# Mutating an antibody Fv against a mycobacterial TUDOR domain protein

The target is the hypervirulence associated protein TUDOR domain-containing protein from Mycobacteriaceae.

Target sequence: MSWQTGDFVTASREIDEMDVQTVPEGAVGTVAETTVFGKPKVVCFTVPTVWGPKRACVHVHRGDVELAG

Starting Fv, numbered sequentially along each chain: VH: QVQLPESGPRLVKPSETLSLTCSVSGESINSRSYGWTWIRQHPGKGLEWIGNINHSGLTDYSPSLKTRLTISIDTSKNQFYLRLNSATAADTAVYYCARLKSIPLSPYLYRNVMDVWGQGTTVTVSS VL: DIVMTQSPLSLPVTPGEPASISCRSSQSLLDSGGNTYLDWYLQKPGQSPQLLIYLVSNRFSGVPDRFSGSGSGTYFTLKISRVEAEDVGVYYCMQNVQDTATFGQGTKVEIK

The predicted pose of the binder on its target:
């Protein structure tokens, strides 16, 4: 199975990247960058806050995301 | 015509919980267009943001207060609340509540600003 | 957290003259969508704070055009083209680029 830039994904678990926002499980995002083998490398999520929605682009690893549909 | 009076005990003993109410009038607190925030100002000092809440119960908390802080909302009473556990003298301040109004940036992006403020209530934490 | 540093902390002014207040952030206030989240508030003596400028340079409703904001990245300026007596008070910059907010220390503007 092969992922592409622009694919919609959900966070399968909480993703916490140092000095970047924590992304909660179930957050929806799009694949921004893939590895040469078609795996997700960078995903940009929209995370709600009371100040307003924020875009959090984080490096992802195996099991962090799954296709949203 | 929107007003945001703060209320609660003016004196709190150390180690007790500081509890305040913001009563919103002239506007529904259940509105998707607005958020709600607490700010404080220590004697002779500047403004410090405490935290936000919206109609759905989503919160944002100041990292320095997060472990002691609970903000809650009661849409049936048109009120939102501040609880700060384990009060110390460092919590002595004027406490403000304020309304967050959405500024649209694009069809799906916005940022809230504090457009209406309460008059403030002084809370002293002392023996 | 993003630290906001204002200068000067005290600004005595003569009515009719210009005034300028700077605000520096420890990190960029620009998000990936091209928006910069820097607001200015004024607290007049004995009053609650009030919004003056949002998103760097936009005057809030009812704010006179003698107030203007500018800047980008980590350095921002509030200018008053001709100070009036009603402009005295403490001016604060604030950022909310992420899920938290921080204020500068404040700049007290007073008539000398």
């Amino acid at each position: 199975m092969s992922w592409q830039t622009g694919d919609f994904v959900t966070a399968s678990r909480e993703i916490d990247e140092m000095d970047v926002q924590t992304v909660p499980e179930g957050a929806v995002g799009t694949v921004a960058e893939t590895t040469v083998f078609g795996k997700p490398k960078v995903v940009c999520f929209t995370v709600p806050t009371v100040w307003g929605p924020k875009r959090a682009c984080v490096h992802v690893h195996r099991g962090d995301v799954e296709l949203a549909g | 015509q929107v007003q945001l009076p703060e209320s609660g005990p003016r004196l709190v003993k150390p180690s007790e919980t500081l509890s305040l109410t913001c009563s919103v009038s002239g506007e529904s607190i259940n509105s998707r267009s607005y958020g709600w925030t607490w700010i404080r100002q220590h004697p002779g000092k500047g403004l410090e943001w405490i935290g936000n809440i919206n109609h759905s119960g989503l919160t944002d908390y100041s990292p320095s207060l997060k472990t002691r802080l609970t903000i809650s909302i009661d849409t049936s009473k048109n009120q939102f609340y501040l609880r700060l556990n384990s009060a110390t003298a460092a919590d002595t301040a004027v406490y403000y509540c304020a309304r967050l109004k959405s500024i649209p940036l694009s069809p799906y992006l916005y940022r809230n600003v504090m457009d209406v403020w309460g008059q403030g209530t002084t809370v002293t934490v002392s023996s | 957290d993003i630290v906001m540093t204002q200068s000067p902390l005290s600004l005595p002014v003569t009515p009719g003259e210009p005034a300028s207040i700077s605000c520096r952030s420890s990190q960029s206030l620009l998000d990936s969508g091209g928006n910069t989240y820097l607001d200015w508030y004024l607290q007049k003596p004995g009053q609650s704070p009030q919004l003056l400028i949002y998103l760097v340079s936009n005057r809030f409703s009812g704010v006179p055009d003698r107030f203007s904001g500018s800047g980008s990245g980590t350095y921002f300026t509030l200018k008053i083209s001709r100070v009036e007596a009603e402009d005295v008070g403490v001016y604060y910059c604030m950022q909310n680029v992420q899920d938290t907010a921080t204020f500068g220390q404040g700049t007290k503007v007073e008539i000398k």

All structures and binding outcomes here are computed predictions, not measurements.

## Heavy-chain Asn52Trp and Leu100Tyr, light-chain Gln98Glu

This variant changes heavy-chain asparagine 52 to tryptophan and leucine 100 to tyrosine, plus light-chain glutamine 98 to glutamate. Asn52 (CDR-H2) rests against target Val50 and Trp51, Leu100 (CDR-H3) meets Trp51, and Gln98 (CDR-L3) grazes Gln21, Trp51 and Lys54. Does predicted binding go up, go down or stay flat?

Result: Down, sharply. No reliable pose emerges. Larger rings may crowd target Trp51, but no mutation can be singled out.

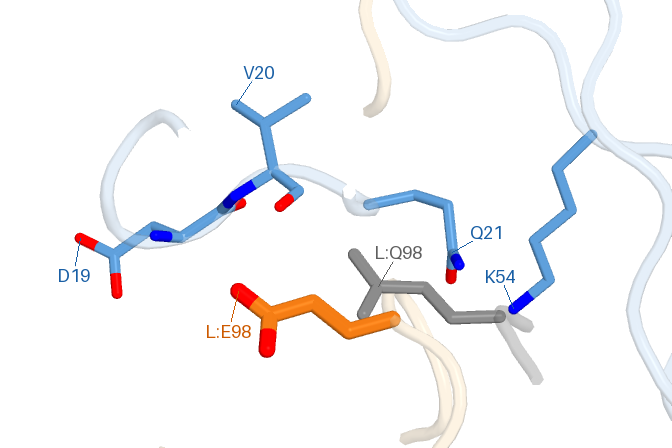
Light-chain Gln98Glu near target Asp19, Val20, Gln21 and Lys54, with the old side chain gray, the new one orange and target residues blue. These views use one predicted model apiece and draw its polar contacts as dashes; the discussion ignores those that don't recur across predictions.

## Light-chain Asn96Asp

Light-chain Asn96, in CDR-L3, lies against target Trp51. Is mutating asparagine 96 to aspartate worth pursuing?

Result: Yes, it is predicted to bind better, and it becomes the best design so far. Asp96 keeps Trp51 and adds a salt bridge and a backbone hydrogen bond to target Lys54, while light-chain Ser32 reaches target Arg55. Aspartate is nearly the same shape as asparagine, so it probably supplies a complementary charge without disturbing the fit.

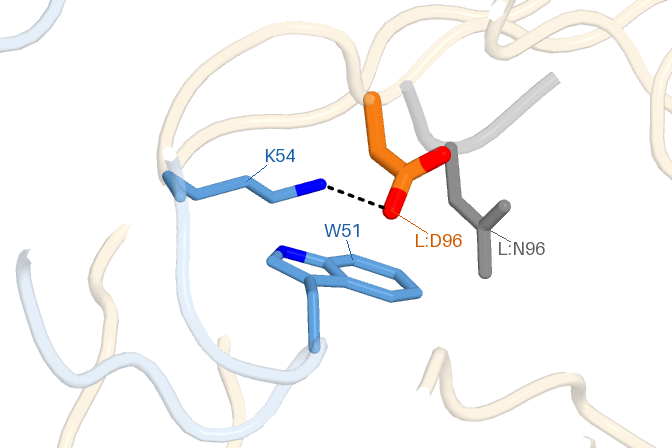
Light-chain Asn96Asp with target Trp51 and Lys54.

## Heavy-chain Leu109Tyr and Tyr110Pro, light-chain Gly33Ser

Heavy-chain leucine 109 goes to tyrosine, tyrosine 110 to proline, and light-chain glycine 33 to serine. In CDR-H3, Leu109 touches target Pro53 and Tyr110 covers Gly52 and Pro53. Gly33 (CDR-L1) brushes target Arg55. Is there any binding benefit?

Result: None; the set is a large predicted liability. The model cannot place the antibody with confidence. Proline removes an aromatic ring and constrains the backbone, making it a plausible but unproven culprit.

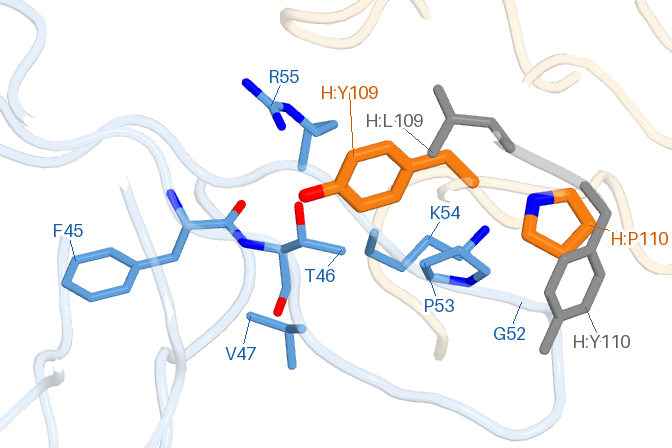
Heavy-chain Leu109Tyr and Tyr110Pro overlaid on the earlier pose, with target Phe45 to Val47 and Gly52 to Arg55.

## Heavy-chain Asn52Thr, Leu109Tyr and Tyr110Pro

Leucine 109 to tyrosine and tyrosine 110 to proline, both beside target Pro53, now join asparagine 52 to threonine, beside target Val50 and Trp51. Would these heavy-chain mutations compromise the antibody's hold?

Result: Yes, the predicted hold is far weaker. Tyr109 and Pro110 both touch target Pro53, but Pro110 misses Gly52 and Thr52 keeps only Val50. CDR-H2 also gives up contacts with target Pro48, Thr49 and Val50. New contacts elsewhere, with target Trp51, Lys54 and Arg55, apparently fail to compensate.

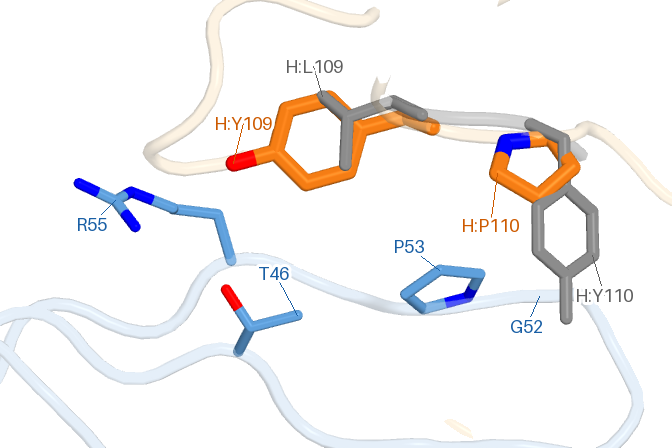
Heavy-chain Tyr110Pro and Leu109Tyr with target Thr46, Gly52, Pro53 and Arg55.

## Heavy-chain Asn54Leu, light-chain Asp31Arg and Asp99Ser

This variant takes heavy-chain asparagine 54 to leucine, light-chain aspartate 31 to arginine and aspartate 99 to serine. Asn54 touches target Val50, and Asp31 skims Arg55. Asp99 hydrogen-bonds to target Gln21 and Trp51 and leans on Thr49. A help, a hindrance or neither?

Result: A major predicted hindrance, with no dependable pose. Serine may be too short to replace Asp99, and Arg31 could repel target Arg55.

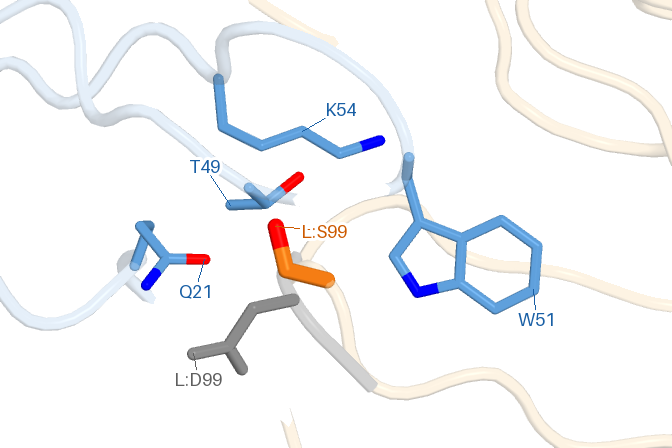
Light-chain Asp99Ser overlaid on the earlier pose, with target Gln21, Thr49, Trp51 and Lys54.

## Heavy-chain Leu109Tyr

Here heavy-chain leucine 109 to tyrosine, at the contact with target Pro53, is tested alone. Up, down or flat?

Result: Flat in the prediction, so Leu109 stays. Tyrosine touches Pro53 just as leucine does. That points toward Tyr110Pro as the trouble in the earlier pairings.

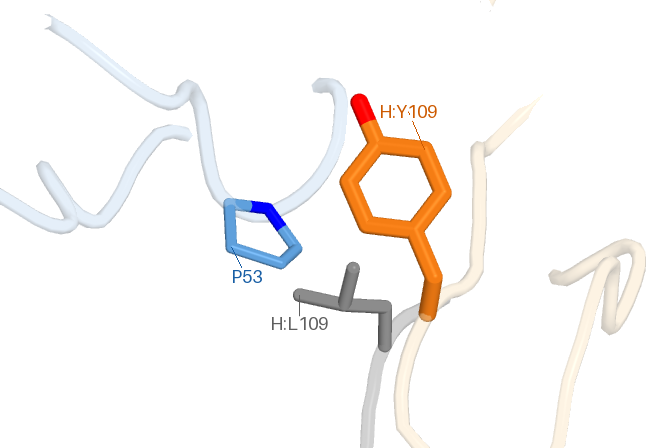
Heavy-chain Leu109Tyr with target Pro53.

## Light-chain Ala101Val

Light-chain Ala101, in CDR-L3, sits against target Trp51. Is alanine 101 to valine worth pursuing?

Result: No, predicted binding is far worse, and no convincing complex forms. Valine adds only two methyl groups, which suggests very little spare room beside the tryptophan.

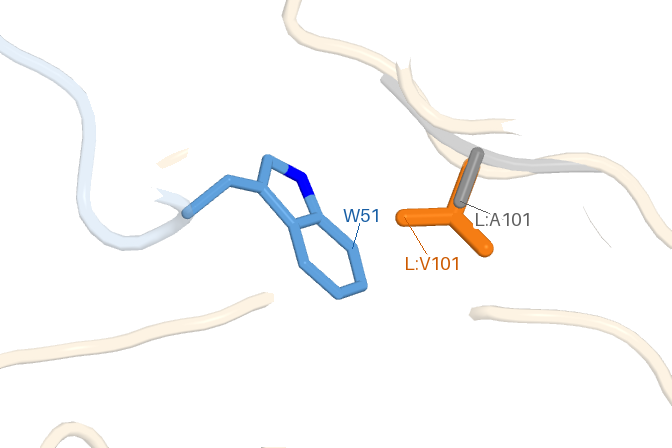
Light-chain Ala101Val overlaid on the earlier pose, with target Trp51.

## Heavy-chain Met114Ile, light-chain Gln98Tyr and Thr100Asp

Heavy-chain methionine 114 becomes isoleucine, light-chain glutamine 98 becomes tyrosine and threonine 100 becomes aspartate. Met114 and Thr100 only graze target Trp51. Gln98 now hydrogen-bonds to the backbone of target Asp19 and touches Val20 and Gln21. Any benefit here?

Result: No, a heavy predicted cost, and the pose is uncertain. Losing the glutamine's amide or putting a charge near target Trp51 could each contribute.

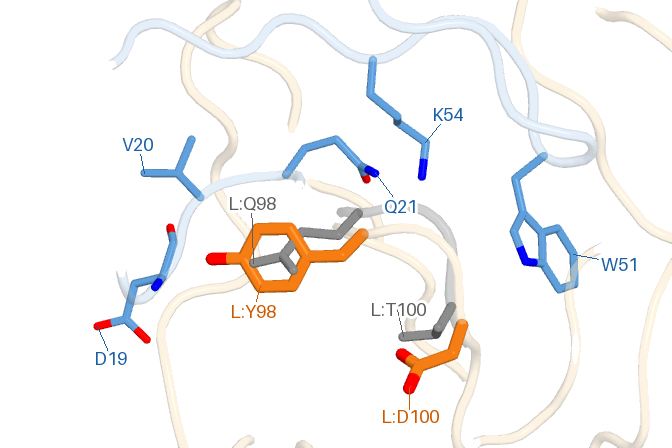
Light-chain Gln98Tyr and Thr100Asp with target Asp19, Val20, Gln21, Trp51 and Lys54.

## Heavy-chain Asn52Thr and Arg111Lys, light-chain Gly33Ser

Heavy-chain asparagine 52 to threonine comes with arginine 111 to lysine and light-chain glycine 33 to serine. Asn52 contacts target Val50 and Trp51, while Arg111 only brushes Trp51 and Gly33 only brushes Arg55. Is the hold likely to suffer?

Result: Unlikely; it is predicted to tighten, and all three mutations enter the best design so far. Thr52 keeps target Val50, Lys111 stays marginal, and Ser33 settles against target Arg55. Light-chain Ser32 trades its packing on Arg55 for a hydrogen bond to that residue's backbone. Heavy-chain Met114 closes on target Trp51, while heavy-chain Asn54 loses Val50 and Asp60 loses Thr49. A better grip around Arg55 may explain the gain, though no mutation can claim it alone.

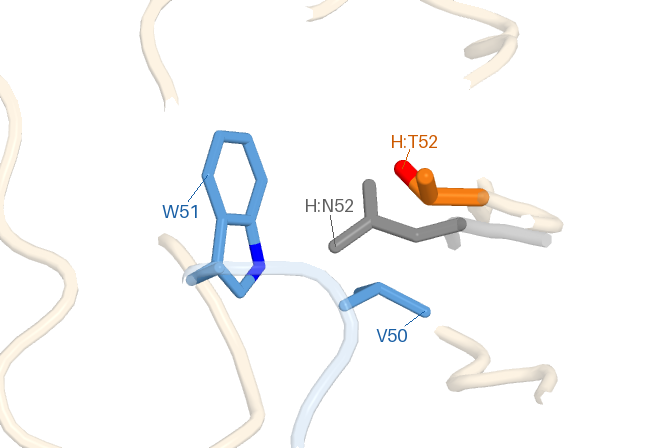
Heavy-chain Asn52Thr with target Val50 and Trp51.

## Heavy-chain Leu109Tyr in the updated design

Heavy-chain Leu109 now touches target Arg55 as well as Pro53. What is the verdict on leucine 109 to tyrosine in this setting?

Result: Neither help nor hindrance in the model, so leucine remains. Tyr109 keeps Pro53, loses Arg55 and hydrogen-bonds to target Thr46. The exchange may simply break even.

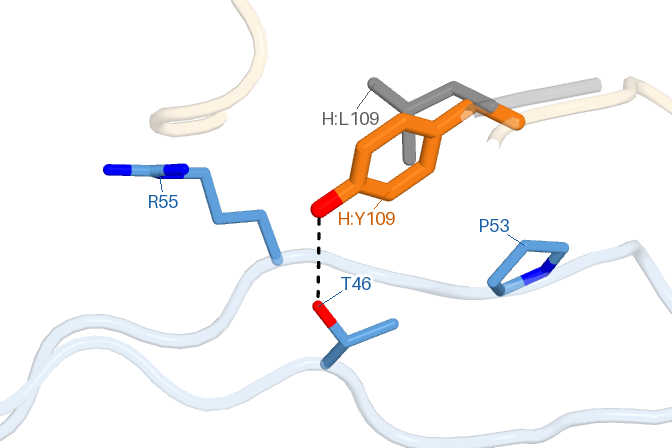
Heavy-chain Leu109Tyr with target Thr46, Pro53 and Arg55.

## Heavy-chain Tyr108Ala and Tyr110Arg, light-chain Ser32Thr

Heavy-chain tyrosine 108 goes to alanine, tyrosine 110 to arginine, and light-chain serine 32 to threonine. Tyr108 skims target Pro53, Tyr110 covers Gly52 and Pro53, and Ser32 bonds to the Arg55 backbone and touches Cys57. Which way does predicted binding move, if at all?

Result: Down. Ala108 makes no lasting contact, Arg110 only grazes the target, and heavy-chain Leu109 slips off Pro53. Thr32 keeps target Cys57 but loses the hydrogen bond. Both loops seem to loosen.

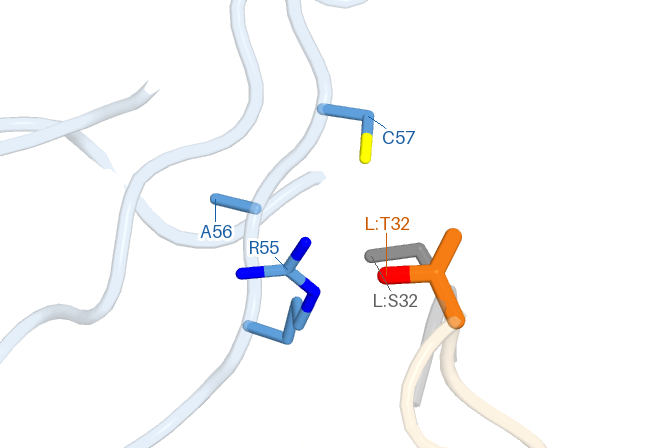
Light-chain Ser32Thr with target Arg55, Ala56 and Cys57.

## Heavy-chain Leu58Arg and Leu109Val, light-chain Tyr37Ile

This variant changes heavy-chain leucine 58 to arginine and leucine 109 to valine, plus light-chain tyrosine 37 to isoleucine. Leu58 (CDR-H2) spans target Pro48, Thr49 and Val50, Leu109 meets Pro53 and Arg55, and Tyr37 brushes Pro53 and Lys54. Is it worth pursuing?

Result: No, it is predicted to bind far worse and has no trustworthy pose. A charged arginine seems ill suited to the largely nonpolar patch under Leu58, though the other mutations may share the blame.

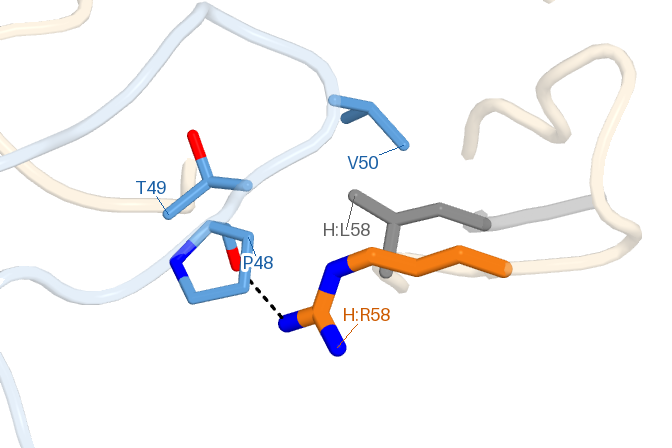
Heavy-chain Leu58Arg with target Pro48, Thr49 and Val50.

## Heavy-chain Leu100Gly and Tyr110Phe, light-chain Ser33Ala

Heavy-chain leucine 100 becomes glycine, tyrosine 110 becomes phenylalanine, and light-chain serine 33 becomes alanine. Leu100 touches target Trp51, Tyr110 touches Gly52 and Pro53, and Ser33 touches Arg55. Does binding benefit?

Result: No, the predicted penalty is large, and the model finds no clear binding mode. Glycine could leave a hole beside target Trp51. The other mutations each remove just a hydroxyl, but their effects are not separated.

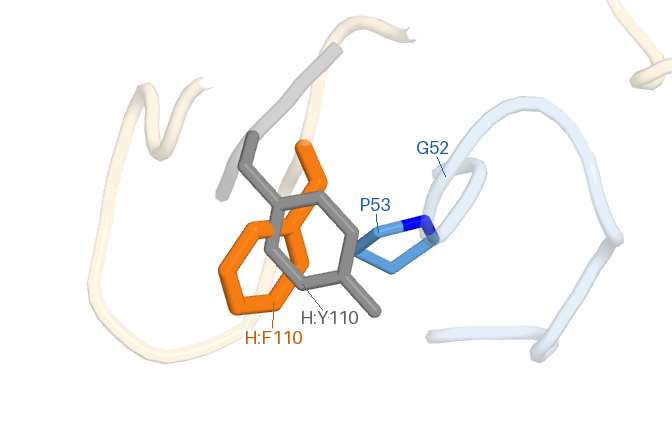
Heavy-chain Tyr110Phe overlaid on the earlier pose, with target Gly52 and Pro53.

## Heavy-chain Asn112Val

Heavy-chain Asn112, in CDR-H3, hydrogen-bonds to the backbones of target Val50 and Trp51 and rests against Trp51. Would asparagine 112 to valine compromise the hold?

Result: Probably not; the predicted hold is about the same, and Asn112 is retained. Valine keeps the packing but loses the hydrogen bonds, and heavy-chain Asp60 and light-chain Ser32 also lose their bonds to the target backbone. New packing, including heavy-chain Trp49 on target Val50, may compensate, but the contacts do not fully explain the tolerance.

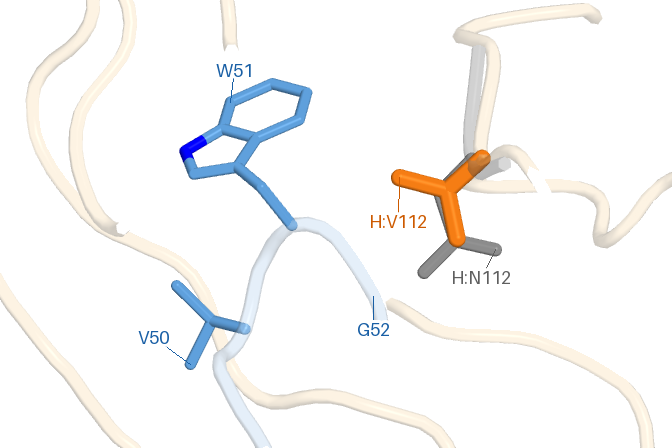
Heavy-chain Asn112Val with target Val50, Trp51 and Gly52.

## Heavy-chain Lys111Tyr, light-chain Gln27Tyr and Asp31Phe

Heavy-chain lysine 111 goes to tyrosine, light-chain glutamine 27 to tyrosine and aspartate 31 to phenylalanine. Lys111 grazes target Trp51, Gln27 touches Asp19, and Asp31 skims Arg55. Do these help, hinder or do neither?

Result: They hinder severely in the prediction, leaving no credible pose. Aromatic rings may fit poorly at these polar positions, but there are no modelled contacts to show which matters.

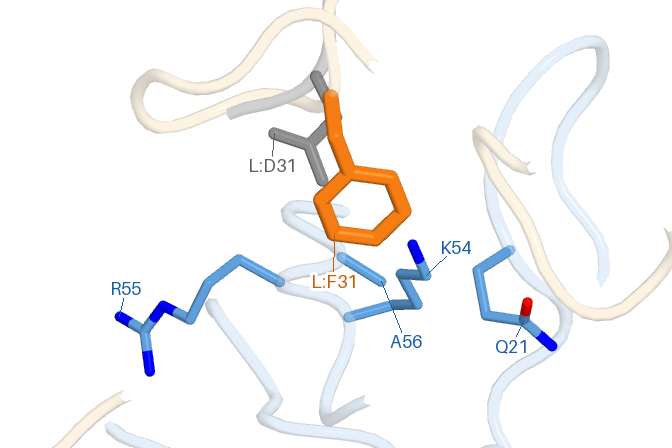
Light-chain Asp31Phe overlaid on the earlier pose, with target Gln21, Lys54, Arg55 and Ala56.

## Light-chain Gln98Glu

Light-chain Gln98 lies against target Val20 and Gln21. With glutamine 98 to glutamate alone, is predicted binding up, down or flat?

Result: Far down. Glu98 keeps Gln21 but loses Val20. The shape hardly changes, so charge is the likely cause, perhaps through repulsion from target Asp19. This mutation may also have hurt the opening variant.

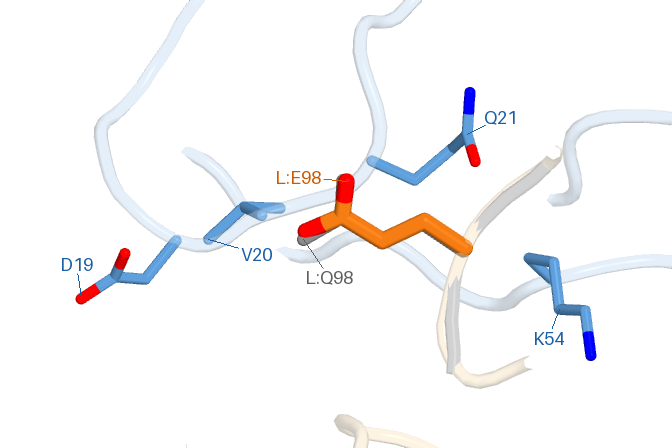
Light-chain Gln98Glu with target Asp19, Val20, Gln21 and Lys54.

## Heavy-chain Tyr110Glu

Heavy-chain Tyr110 covers target Gly52 and Pro53. Is tyrosine 110 to glutamate worth pursuing?

Result: No, it is predicted to bind worse. Glu110 touches Pro53 but loses Gly52, as proline did. A broad ring probably covers this uncharged surface better than a flexible, charged side chain.

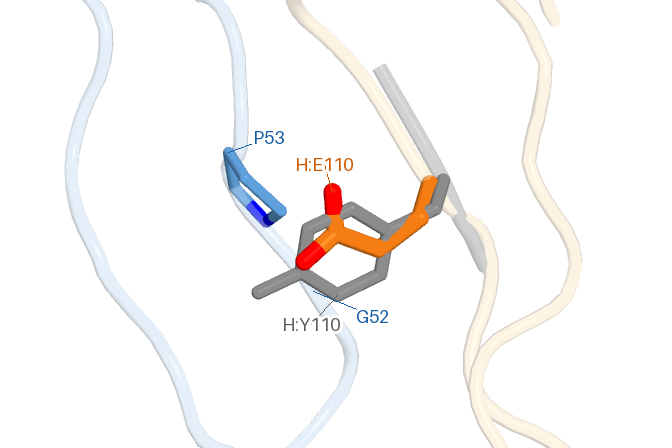
Heavy-chain Tyr110Glu with target Gly52 and Pro53.

## The best design overall

The best design carries light-chain Asn96Asp and Gly33Ser with heavy-chain Asn52Thr and Arg111Lys. Its predicted binding is far better than that of the starting Fv, and its modelled interface is moderately confident.

Final sequence: VH: QVQLPESGPRLVKPSETLSLTCSVSGESINSRSYGWTWIRQHPGKGLEWIGTINHSGLTDYSPSLKTRLTISIDTSKNQFYLRLNSATAADTAVYYCARLKSIPLSPYLYKNVMDVWGQGTTVTVSS VL: DIVMTQSPLSLPVTPGEPASISCRSSQSLLDSSGNTYLDWYLQKPGQSPQLLIYLVSNRFSGVPDRFSGSGSGTYFTLKISRVEAEDVGVYYCMQDVQDTATFGQGTKVEIK

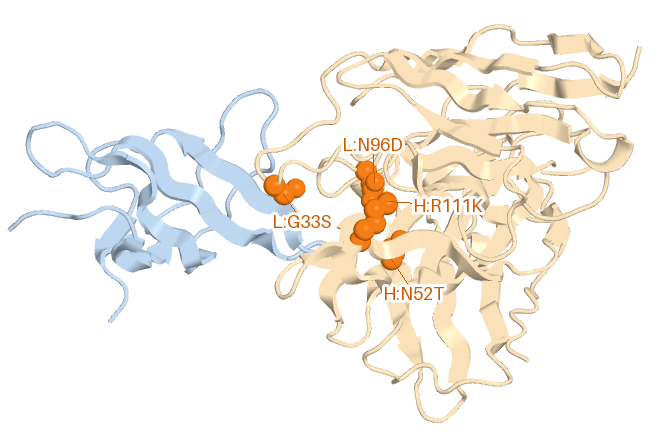
The whole final complex, target pale blue and antibody pale orange, with side chains that differ from the start as orange spheres.

## What this target wants from a binder

The predictions favor a close, largely nonpolar enclosure for target Trp51, built from heavy-chain Trp49, Leu100, Asn112 and Met114 and light-chain Met94, Asp96 and Ala101. Light-chain position 101 should stay small, since even valine is costly. Heavy-chain position 112 accepts either asparagine or valine.

On either side, they favor keeping heavy-chain Leu58 over target Pro48 to Val50, and heavy-chain Tyr110 over target Gly52 and Pro53. Every variant replacing Tyr110 does worse, although only glutamate is tested alone. Neighboring position 109 takes leucine or tyrosine equally well.

Among polar contacts, the clearest predicted gain comes from light-chain Asp96 pairing with target Lys54. The best design also keeps light-chain Asp99 bonded to target Gln21, and small serines at light-chain positions 32 and 33 beside target Arg55. Negative charge is favored only with the right neighbors: near target Asp19, the predictions prefer light-chain Gln98 and argue strongly against glutamate.